# A greasy strand face with an acidic edge: designing a helical binder

The target is a glyoxalase-like domain protein from Bacteroidota, and the site poses a mixed chemical problem. Strands present an oily surface built from I7, M33, M35, M40, I42, C53 and I55. Around it lie acids: E9 and E31 on strands, D34 at a strand's end, D36 in a loop, and the run E46, E47, E48 in another loop. N51 and T45 add polar groups that want hydrogen-bonding partners. How does one small protein satisfy oil, negative charge and polar groups at once?

The complexes are computer models, and every effect on binding described here is a prediction drawn from them, not a laboratory measurement.

Target sequence: MKHLISIVEIPVIDFERAVTFYSSVLGINIEKMDMDGTLMGIFLTEEESTNICLIKDENVQPSANGTMVYFNTETDLQPVLERIEPSGGKILLPKTEISPEMGYFALFLDTEGNKIGLHSEK

The binder is a 92-residue helical minibinder. Its third helix supplies most of the contacts, helped by helix 2, the loop before it, and one arginine on helix 1. This starting design is the first template.

Starting design: SEEIKRIKKKLKKRIKDLEEVIEELEEEDDDDISEDAKERIKESKEAIKIAKEIIKKGVEDEEILKEALKTVYQNLQVLSLYLHRFRLRKAQ

The predicted pose of the binder on its target:
Amino acid sequence: MKHLISIVEIPVIDFERAVTFYSSVLGINIEKMDMDGTLMGIFLTEEESTNICLIKDENVQPSANGTMVYFNTETDLQPVLERIEPSGGKILLPKTEISPEMGYFALFLDTEGNKIGLHSEK
Amino acid sequence: SEEIKRIKKKLKKRIKDLEEVIEELEEEDDDDISEDAKERIKESKEAIKIAKEIIKKGVEDEEILKEALKTVYQNLQVLSLYLHRFRLRKAQ
Repeated sequence: MKHLISIVEIPVIDFERAVTFYSSVLGINIEKMDMDGTLMGIFLTEEESTNICLIKDENVQPSANGTMVYFNTETDLQPVLERIEPSGGKILLPKTEISPEMGYFALFLDTEGNKIGLHSEK
Repeated sequence: SEEIKRIKKKLKKRIKDLEEVIEELEEEDDDDISEDAKERIKESKEAIKIAKEIIKKGVEDEEILKEALKTVYQNLQVLSLYLHRFRLRKAQ
């Protein structure tokens, strides 16, 4: 069946800074595409999942006051969180237990001003 | 094995999906498609060629099949998101 969320677009201001940040923090490959002035950073995944990309376009703006996205780290989120500030982001909430069943979350500000979450079961 | 059958079935489907996205992009005016997209189309066609040869030769190695599927899928991710944004811009 299809994923309920098909596409997530993360607005960015400094495209190269954002690509570097997310690839370093998440340990993923980001494919860069220029579509006639709109810049796209496509998160490459090994398995089928929600498509995520960074978007630099005059009609989109980063925000810390809107919809929240939580990246699933699958394993302990702490190593990812520890890469946030060395990569230029800011930790807003450290690793925090939700419950034994729901696991853990953390919050950070990316280099662009978006507020982003991390989630892990352990 | 059943796992190999599953991977081959998915690979065939993703090849078809990627061919369809390429076809839609190639129907567009060449001047409207970015150079990055044209380069990805070339890479995608090569990935399709390799994947079809793997299927034709009857390869049963699970790791080889998974790598082919990953390559085809990642090309599909890139071109599908490009096409989505391309069409969104035209609709506005």

## The glutamate loop and the strand face

Q: The first design carries R14→N + F86→I. In the template, R14 on helix 1 forms a salt bridge with the target's E48, while F86 on helix 3 only grazes the target's M35. What happens when the charge goes and the aromatic ring becomes a smaller aliphatic group?

A: Predicted binding is unchanged. N14 makes no lasting contact, and I86 still just grazes M35. Elsewhere, the binder's Y73 gains contact with T45 and E46, and Q77 with I42. These gains may offset the lost salt bridge, though the paired mutations can't be separated.

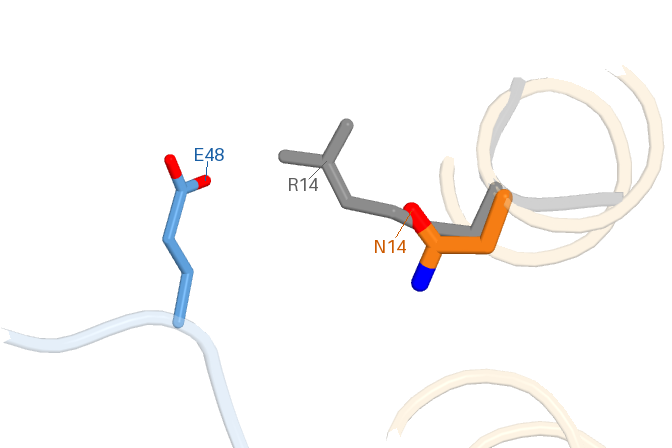
R14→N on helix 1 beside the target's E48, with the old side chain in gray, the new one in orange and the target in blue. These views use one predicted model apiece and draw its polar contacts as dashes; the description keeps to bonds found in a majority of the models.

Q: Next comes R40→L + R85→Y. R40 on helix 2 lies along the target's E31 and pairs with its charge. R85 on helix 3 forms a salt bridge with E9 and covers M35, M40 and I55. Can the interface do without both arginines?

A: By the score, this design is predicted to be level with the template. L40 makes no lasting contact. Y85 hydrogen-bonds to E9 and still covers M35 and M40, so a neutral polar ring can plausibly stand in for part of what arginine did. Binder residue Y73 also picks up contacts along the glutamate loop. Which change costs or pays remains open.

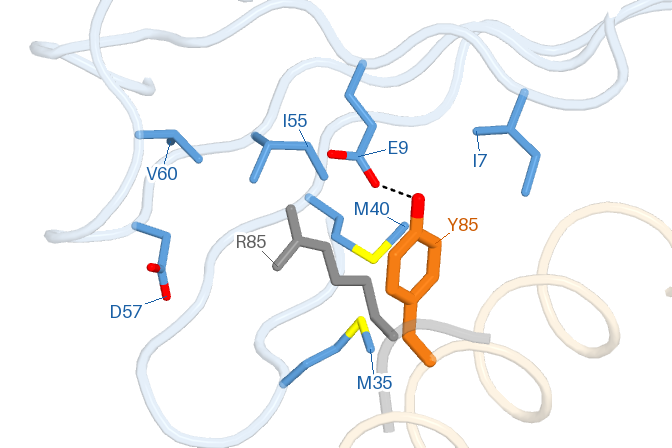
R85→Y on helix 3, among the target's I7, E9, M35, M40, I55, D57 and V60.

Q: Now Y73→M + L81→V, both on helix 3. Y73 rests against the target's E48. L81 sits over the oily center, touching I7, I42, N51 and C53. Do slimmer or more flexible side chains serve as well?

A: Predicted binding is weaker. M73 only skims E46, E47 and E48, and V81 keeps I42 and N51 but loses I7 and C53. Valine is smaller than leucine, which likely explains its shorter reach. The binder's K70 and Q74 also lose contacts nearby, so the blame can't be assigned to one mutation.

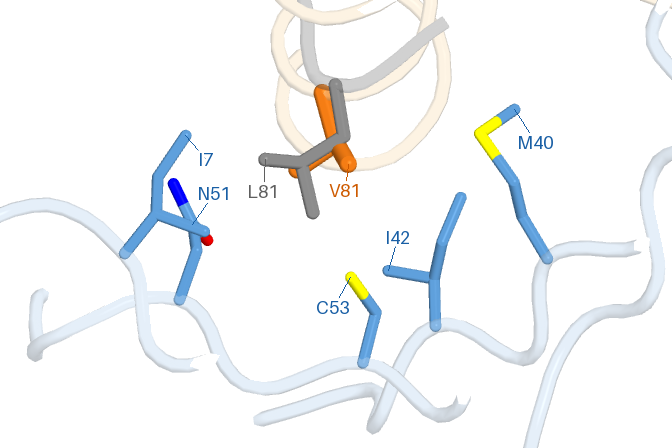
L81→V on helix 3, over the target's I7, M40, I42, N51 and C53.

## E31 and the second helix

Q: R40→K is tried alone. The template's R40 lies against the target's E31 and forms a salt bridge with it. Does it matter which positive side chain does this job?

A: This design is superior by the score, a predicted gain that makes it the new template, with K40 carried forward. Yet K40 makes the same two contacts with E31, and the binder's own E43 now sits close to E31, like charge near like charge. The contacts don't explain the gain.

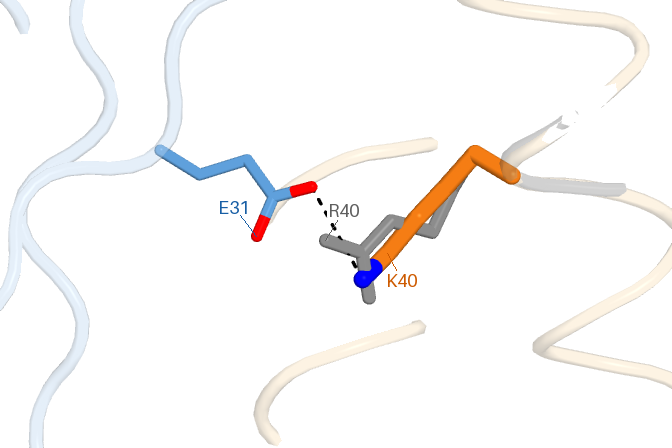
R40→K on helix 2, facing the target's E31.

Q: What if the same position loses its charge altogether? K40→L, again alone, replaces the lysine that pairs with E31 by an oily side chain of middling size.

A: Predicted binding is reduced. L40 loses E31 and merely brushes M33. A likely reason is that leucine can't answer the glutamate's negative charge. Other contacts shift too: binder residue Y73 loses a hydrogen bond to the backbone of S49, and L81 loses C53. The template keeps K40.

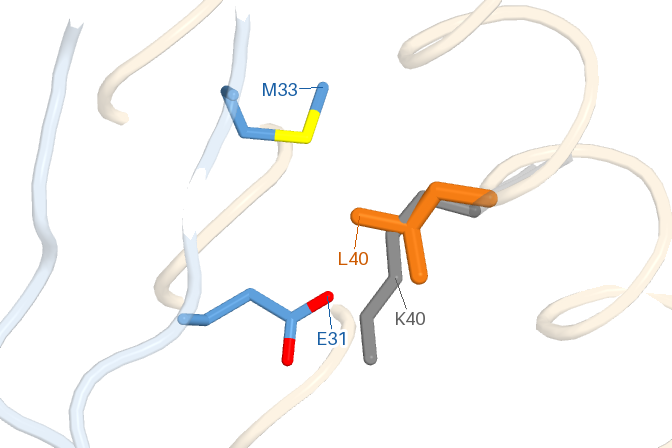
K40→L on helix 2, near the target's E31 and M33.

## The third helix over the oily center

Q: L81→W + Y82→L changes two neighbors. L81 covers the target's I7, I42, N51 and C53, and Y82 rests on M33 and M35. Would a much larger ring at 81 and an aliphatic group at 82 cover the strands better?

A: The design is inferior by the score, so weaker binding is predicted. That is striking, because contacts are added: W81 keeps all four partners and reaches E9 and I52, while L82 adds M40. Tryptophan's bulk may fit poorly here, but the pair leaves this unsettled. Nearby, Q77 loses its hydrogen bond to N51.

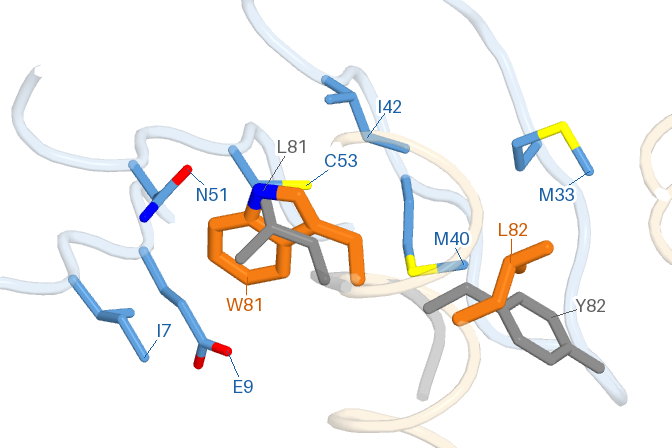
L81→W + Y82→L on helix 3, over the target's I7, E9, M33, M40, I42, N51 and C53.

Q: Consider K70→R + Y73→I, facing the glutamate loop. K70 lies against the target's E46 and forms a salt bridge with it. Y73 touches E48 and hydrogen-bonds to the backbone of S49. Is arginine as good as lysine here, and is the tyrosine needed?

A: Predicted binding is weaker than the template's. R70 only grazes E46, despite keeping the positive charge. I73 still touches E48 but has no polar group with which to reach S49, a plausible part of the loss. The two effects remain tangled.

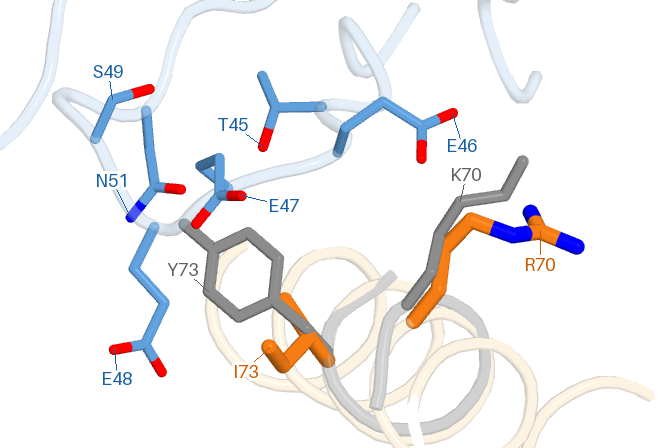
Y73→I + K70→R on helix 3, facing the target's T45, E46, E47, E48, S49 and N51.

Q: K70→E + Y82→R brings two charge changes. K70 pairs with the target's E46, and Y82 lies on the methionines M33 and M35. What follows when an acid faces the acidic loop and a charge lands on the oily face?

A: Predicted binding is far weaker. E70 makes no lasting contact, and R82 still lies on M33 and M35. The likely reason is charge in the wrong places: a negative group near E46, a positive one over oily side chains. Binder residue R14 shifts its salt bridge from E48 to E47, and Y73 loses both E48 and S49. The share owed to each mutation is unknown.

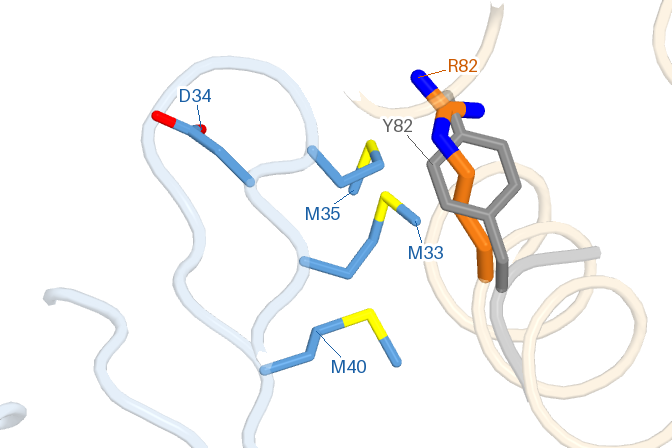
Y82→R on helix 3, over the target's M33, D34, M35 and M40.

## From the D34 loop to M35

Q: S34→N + F86→M touches two separate places. S34, in the loop before helix 2, hydrogen-bonds to the backbone of the target's D34. F86 on helix 3 skims M35. Can a larger polar group and a flexible oily one replace them?

A: Predicted binding is unchanged. N34 keeps the hydrogen bond, as a small polar side chain plausibly can. M86 makes fuller contact with M35, but R85 gives up its own contact there, so little may be gained overall.

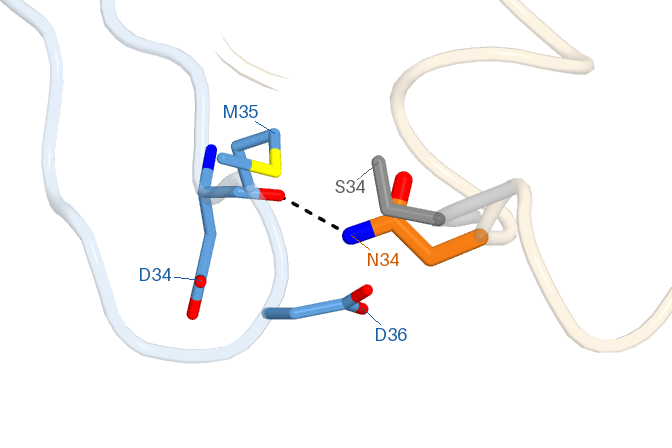
S34→N in the loop before helix 2, near the target's D34, M35 and D36.

Q: F86→L + R87→A comes next, near the end of helix 3. F86 just grazes the target's M35, and R87 has no lasting contact with the target. Can mutations at such quiet positions matter?

A: By the score this design is superior, with stronger binding predicted. L86 + A87 join K40 in the new template. L86 still just grazes M35, and A87 touches nothing. The only listed gain is R85 resting against E9, which is too little to explain the result or to divide the credit.

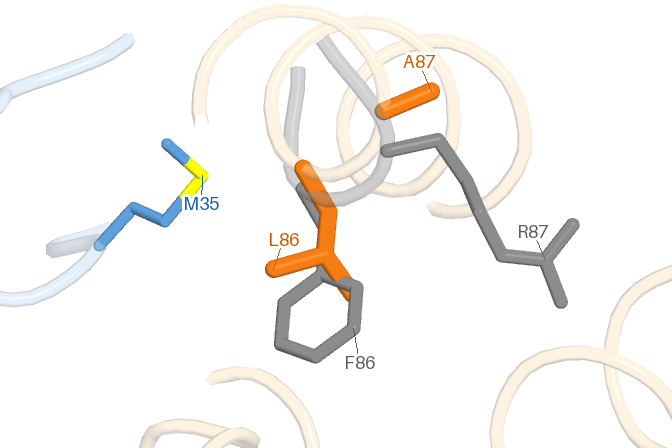
F86→L + R87→A near the end of helix 3, with the target's M35.

## The T45–E48 loop and the neighboring strands

Q: Y73→W + L81→I revisits two positions on helix 3. Y73 touches the target's E48 and hydrogen-bonds to the backbone of S49. L81 covers I7, I42, N51 and C53. What do a larger aromatic ring and a branched side chain of leucine's size do?

A: Predicted binding is improved, and W73 + I81 enter the template. W73 hydrogen-bonds to T45 and to the backbone of E47, and lies against E47 and E48. I81 keeps all of leucine's partners and adds M40. A broader ring and a well-kept oily contact may both help, even though K70 loses its salt bridge with E46. The pair shares the credit.

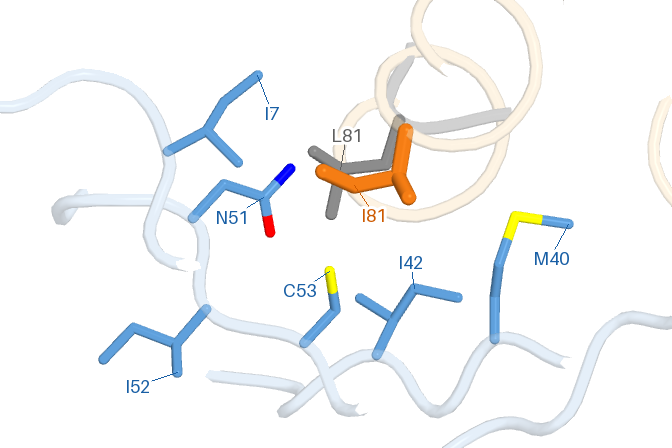
L81→I on helix 3, over the target's I7, M40, I42, N51, I52 and C53.

Q: With K10→P + Y82→F, the template loses a lysine on helix 1 that just grazes the target's E48, and a tyrosine that covers M33, M35 and M40. Does the tyrosine's hydroxyl earn its place?

A: Predicted binding is unchanged. P10 makes no lasting contact, while F82 covers the same three methionines. The ring probably does most of the work at 82, since the hydroxyl had no listed partner. Binder residue R89 loses its salt bridge with D36, with no net effect visible.

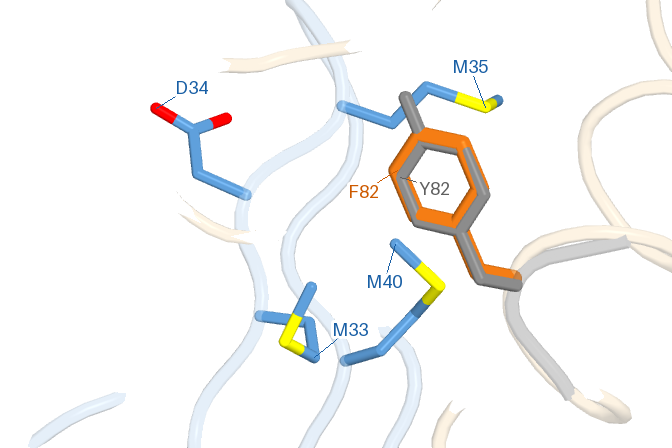
Y82→F on helix 3, over the target's M33, D34, M35 and M40.

Q: K40→R + W73→Y restores two of the starting residues. K40 pairs with the target's E31. W73 hydrogen-bonds to T45 and to the backbone of E47, and rests on E47 and E48. Are the newer residues still preferred in the present template?

A: The design is inferior by the score, a predicted loss. R40 makes the same contacts with E31 as lysine did. Y73 returns to E48 and the backbone of S49, giving up T45 and E47. The smaller ring's narrower contact may contribute, but position 40 changed as well.

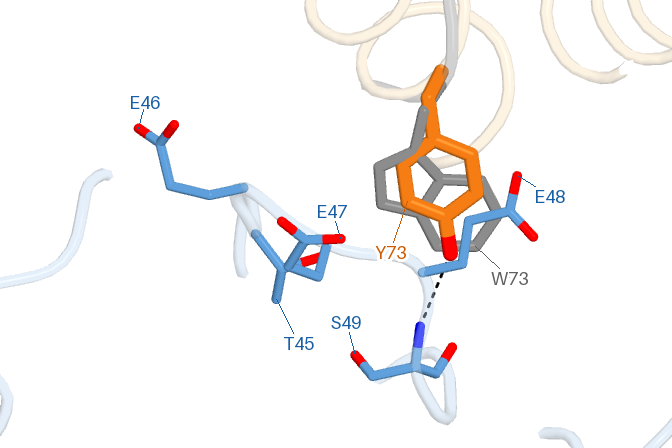
W73→Y on helix 3, facing the target's T45, E46, E47, E48 and S49.

Q: In K10→L + V78→L, K10 again starts out grazing the target's E48. V78, on helix 3, sits against E31, M33 and I42. Is there room for a slightly longer oily side chain at 78?

A: Predicted binding is weaker. L10 makes no lasting contact, and L78 touches the same three residues as valine. Leucine's extra size may disturb its surroundings: the binder's D36 loses M33, and I81 loses M40. With two mutations present, that remains a suggestion.

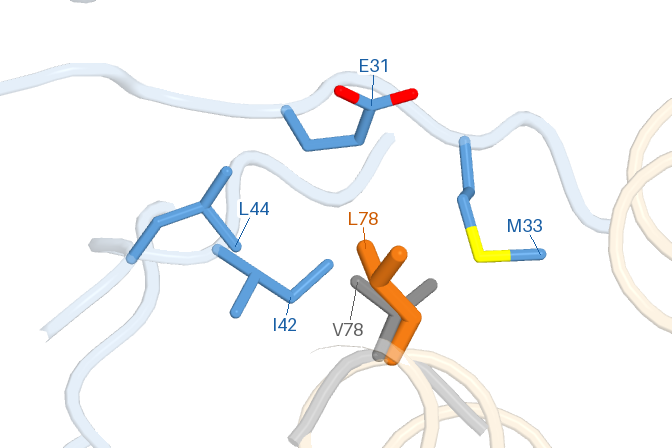
V78→L on helix 3, against the target's E31, M33, I42 and L44.

Q: W73→H + V78→R puts polar chemistry at both places. W73 bonds to T45 and the backbone of E47 while covering E47 and E48. V78 touches E31, M33 and I42. Could an arginine at 78 profit from nearby E31?

A: It does form that salt bridge, yet predicted binding is far weaker. H73 keeps both hydrogen bonds and touches E46 and E47, but loses E48. R78 still lies against M33 and I42, where a bulky charged group is probably a poor match for oily neighbors. Q77 also loses its backbone hydrogen bond to N51. The damage can't be divided between the two.

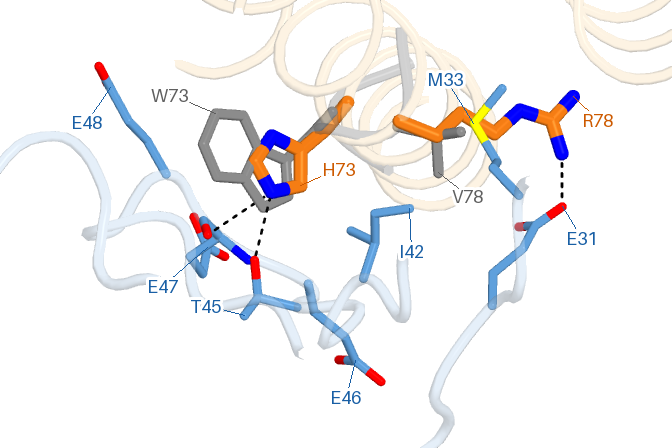
W73→H + V78→R on helix 3, near the target's E31, M33, I42, T45, E46, E47 and E48.

Q: Q77→N stands alone. The side chain of Q77 hydrogen-bonds to the backbone of the target's F43 and T45 and to N51, and the residue's own backbone also bonds to N51. Asparagine has the same amide group on a shorter chain. Is length important?

A: Predicted binding is reduced. N77 keeps the backbone hydrogen bond to N51 and its contact there, but none of the side-chain hydrogen bonds. The shorter reach is the likely reason, and here only one mutation is in play. W73 also loses its bond to the backbone of E47.

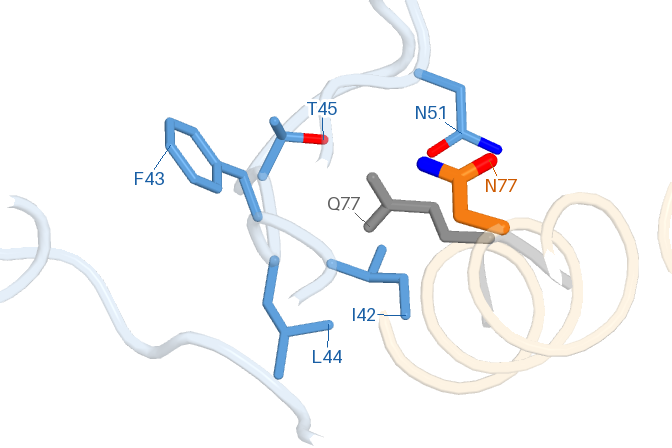
Q77→N on helix 3, near the target's I42, F43, L44, T45 and N51.

## The outer contacts: D34, E47 and M35

Q: S34→T adds a methyl group to the loop residue that hydrogen-bonds to the backbone of the target's D34. Does the extra bulk help or hinder?

A: Neither, it seems: predicted binding is unchanged. T34 keeps the hydrogen bond and gains contact with M35. K70 regains a salt bridge with E46 while R89 loses one with D36, a trade that may roughly balance.

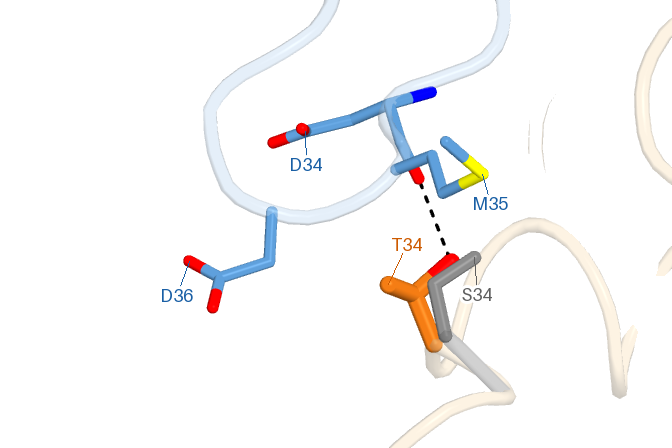
S34→T in the loop before helix 2, near the target's D34, M35 and D36.

Q: L69→R places a positive charge near the glutamate loop. L69, on helix 3, merely skims the target's E48. Is a new salt bridge worth having?

A: R69 is predicted to bind no better and no worse than the template. It does form a salt bridge with E47, but the binder's K10 now sits close to the target's K2, like charge near like charge. That may cancel some of the benefit.

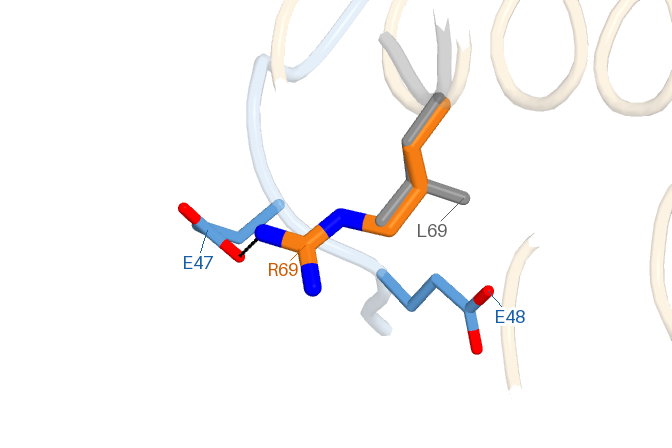
L69→R on helix 3, facing the target's E47 and E48.

Q: L86→Q swaps an oily side chain for a polar one. In the present template, L86 rests against the target's M35. How much depends on that contact?

A: Little, by this prediction: binding is unchanged. Q86 only grazes M35. A single contact at the edge of the oily face probably contributes modestly.

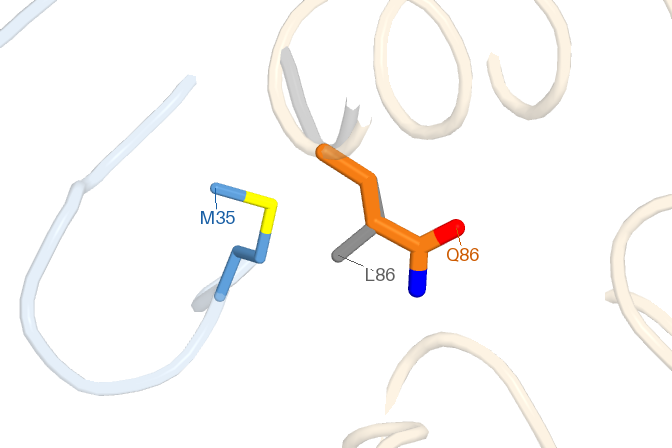
L86→Q on helix 3, beside the target's M35.

The last template is therefore the overall best, and its predicted binding is far stronger than the starting design's. It carries R40→K + Y73→W + L81→I + F86→L + R87→A.

Final design: SEEIKRIKKKLKKRIKDLEEVIEELEEEDDDDISEDAKEKIKESKEAIKIAKEIIKKGVEDEEILKEALKTVWQNLQVLSIYLHRLALRKAQ

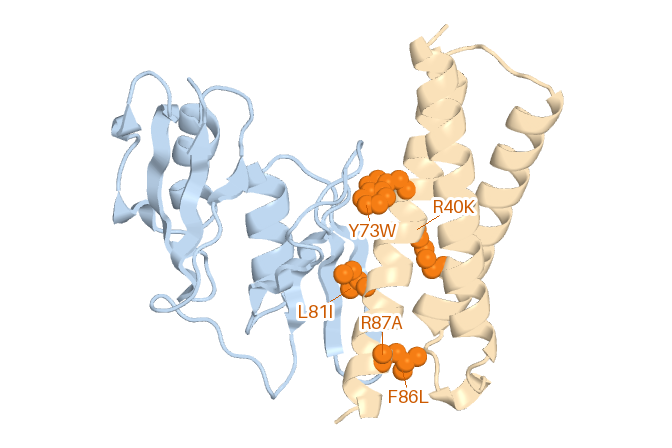
The whole final complex, with the target in pale blue, the binder in pale orange and the side chains that differ from the start as orange spheres.

## What this target wants from a binder

The predictions favor a third helix that keeps an oily stripe on the strands. Position 81 wants a mid-sized aliphatic side chain: isoleucine appears in the best design, while designs with valine or tryptophan fare worse. Position 78 suits valine, and position 82 a flat aromatic ring, with or without a hydroxyl. Designs with arginine at 78 or 82 lose heavily. All of these mutations came in pairs, so each lesson is a leaning.

Around the oil, match the chemistry of the edge. At 40, lysine facing E31 is the clearest choice, preferred over arginine and leucine when each is compared alone. At 77, glutamine has the reach that asparagine lacks. At 73, a large aromatic ring that can also hydrogen-bond seems best, with tryptophan favored, though always alongside another mutation. Lysine at 70 suits E46, and designs with arginine or glutamate there do worse, again in company.

Some places are forgiving. Position 34 accepts serine, asparagine or threonine, all of which keep the bond to the backbone of D34. Position 86 tolerates several side chains, and an added charge at 69 brings no predicted gain.

What should be avoided? Charge over the methionines, acid facing the glutamate loop, and side chains too short for their polar partners. Nor should contacts simply be counted: the larger tryptophan at 81 touched more of the target in a design predicted to bind less well.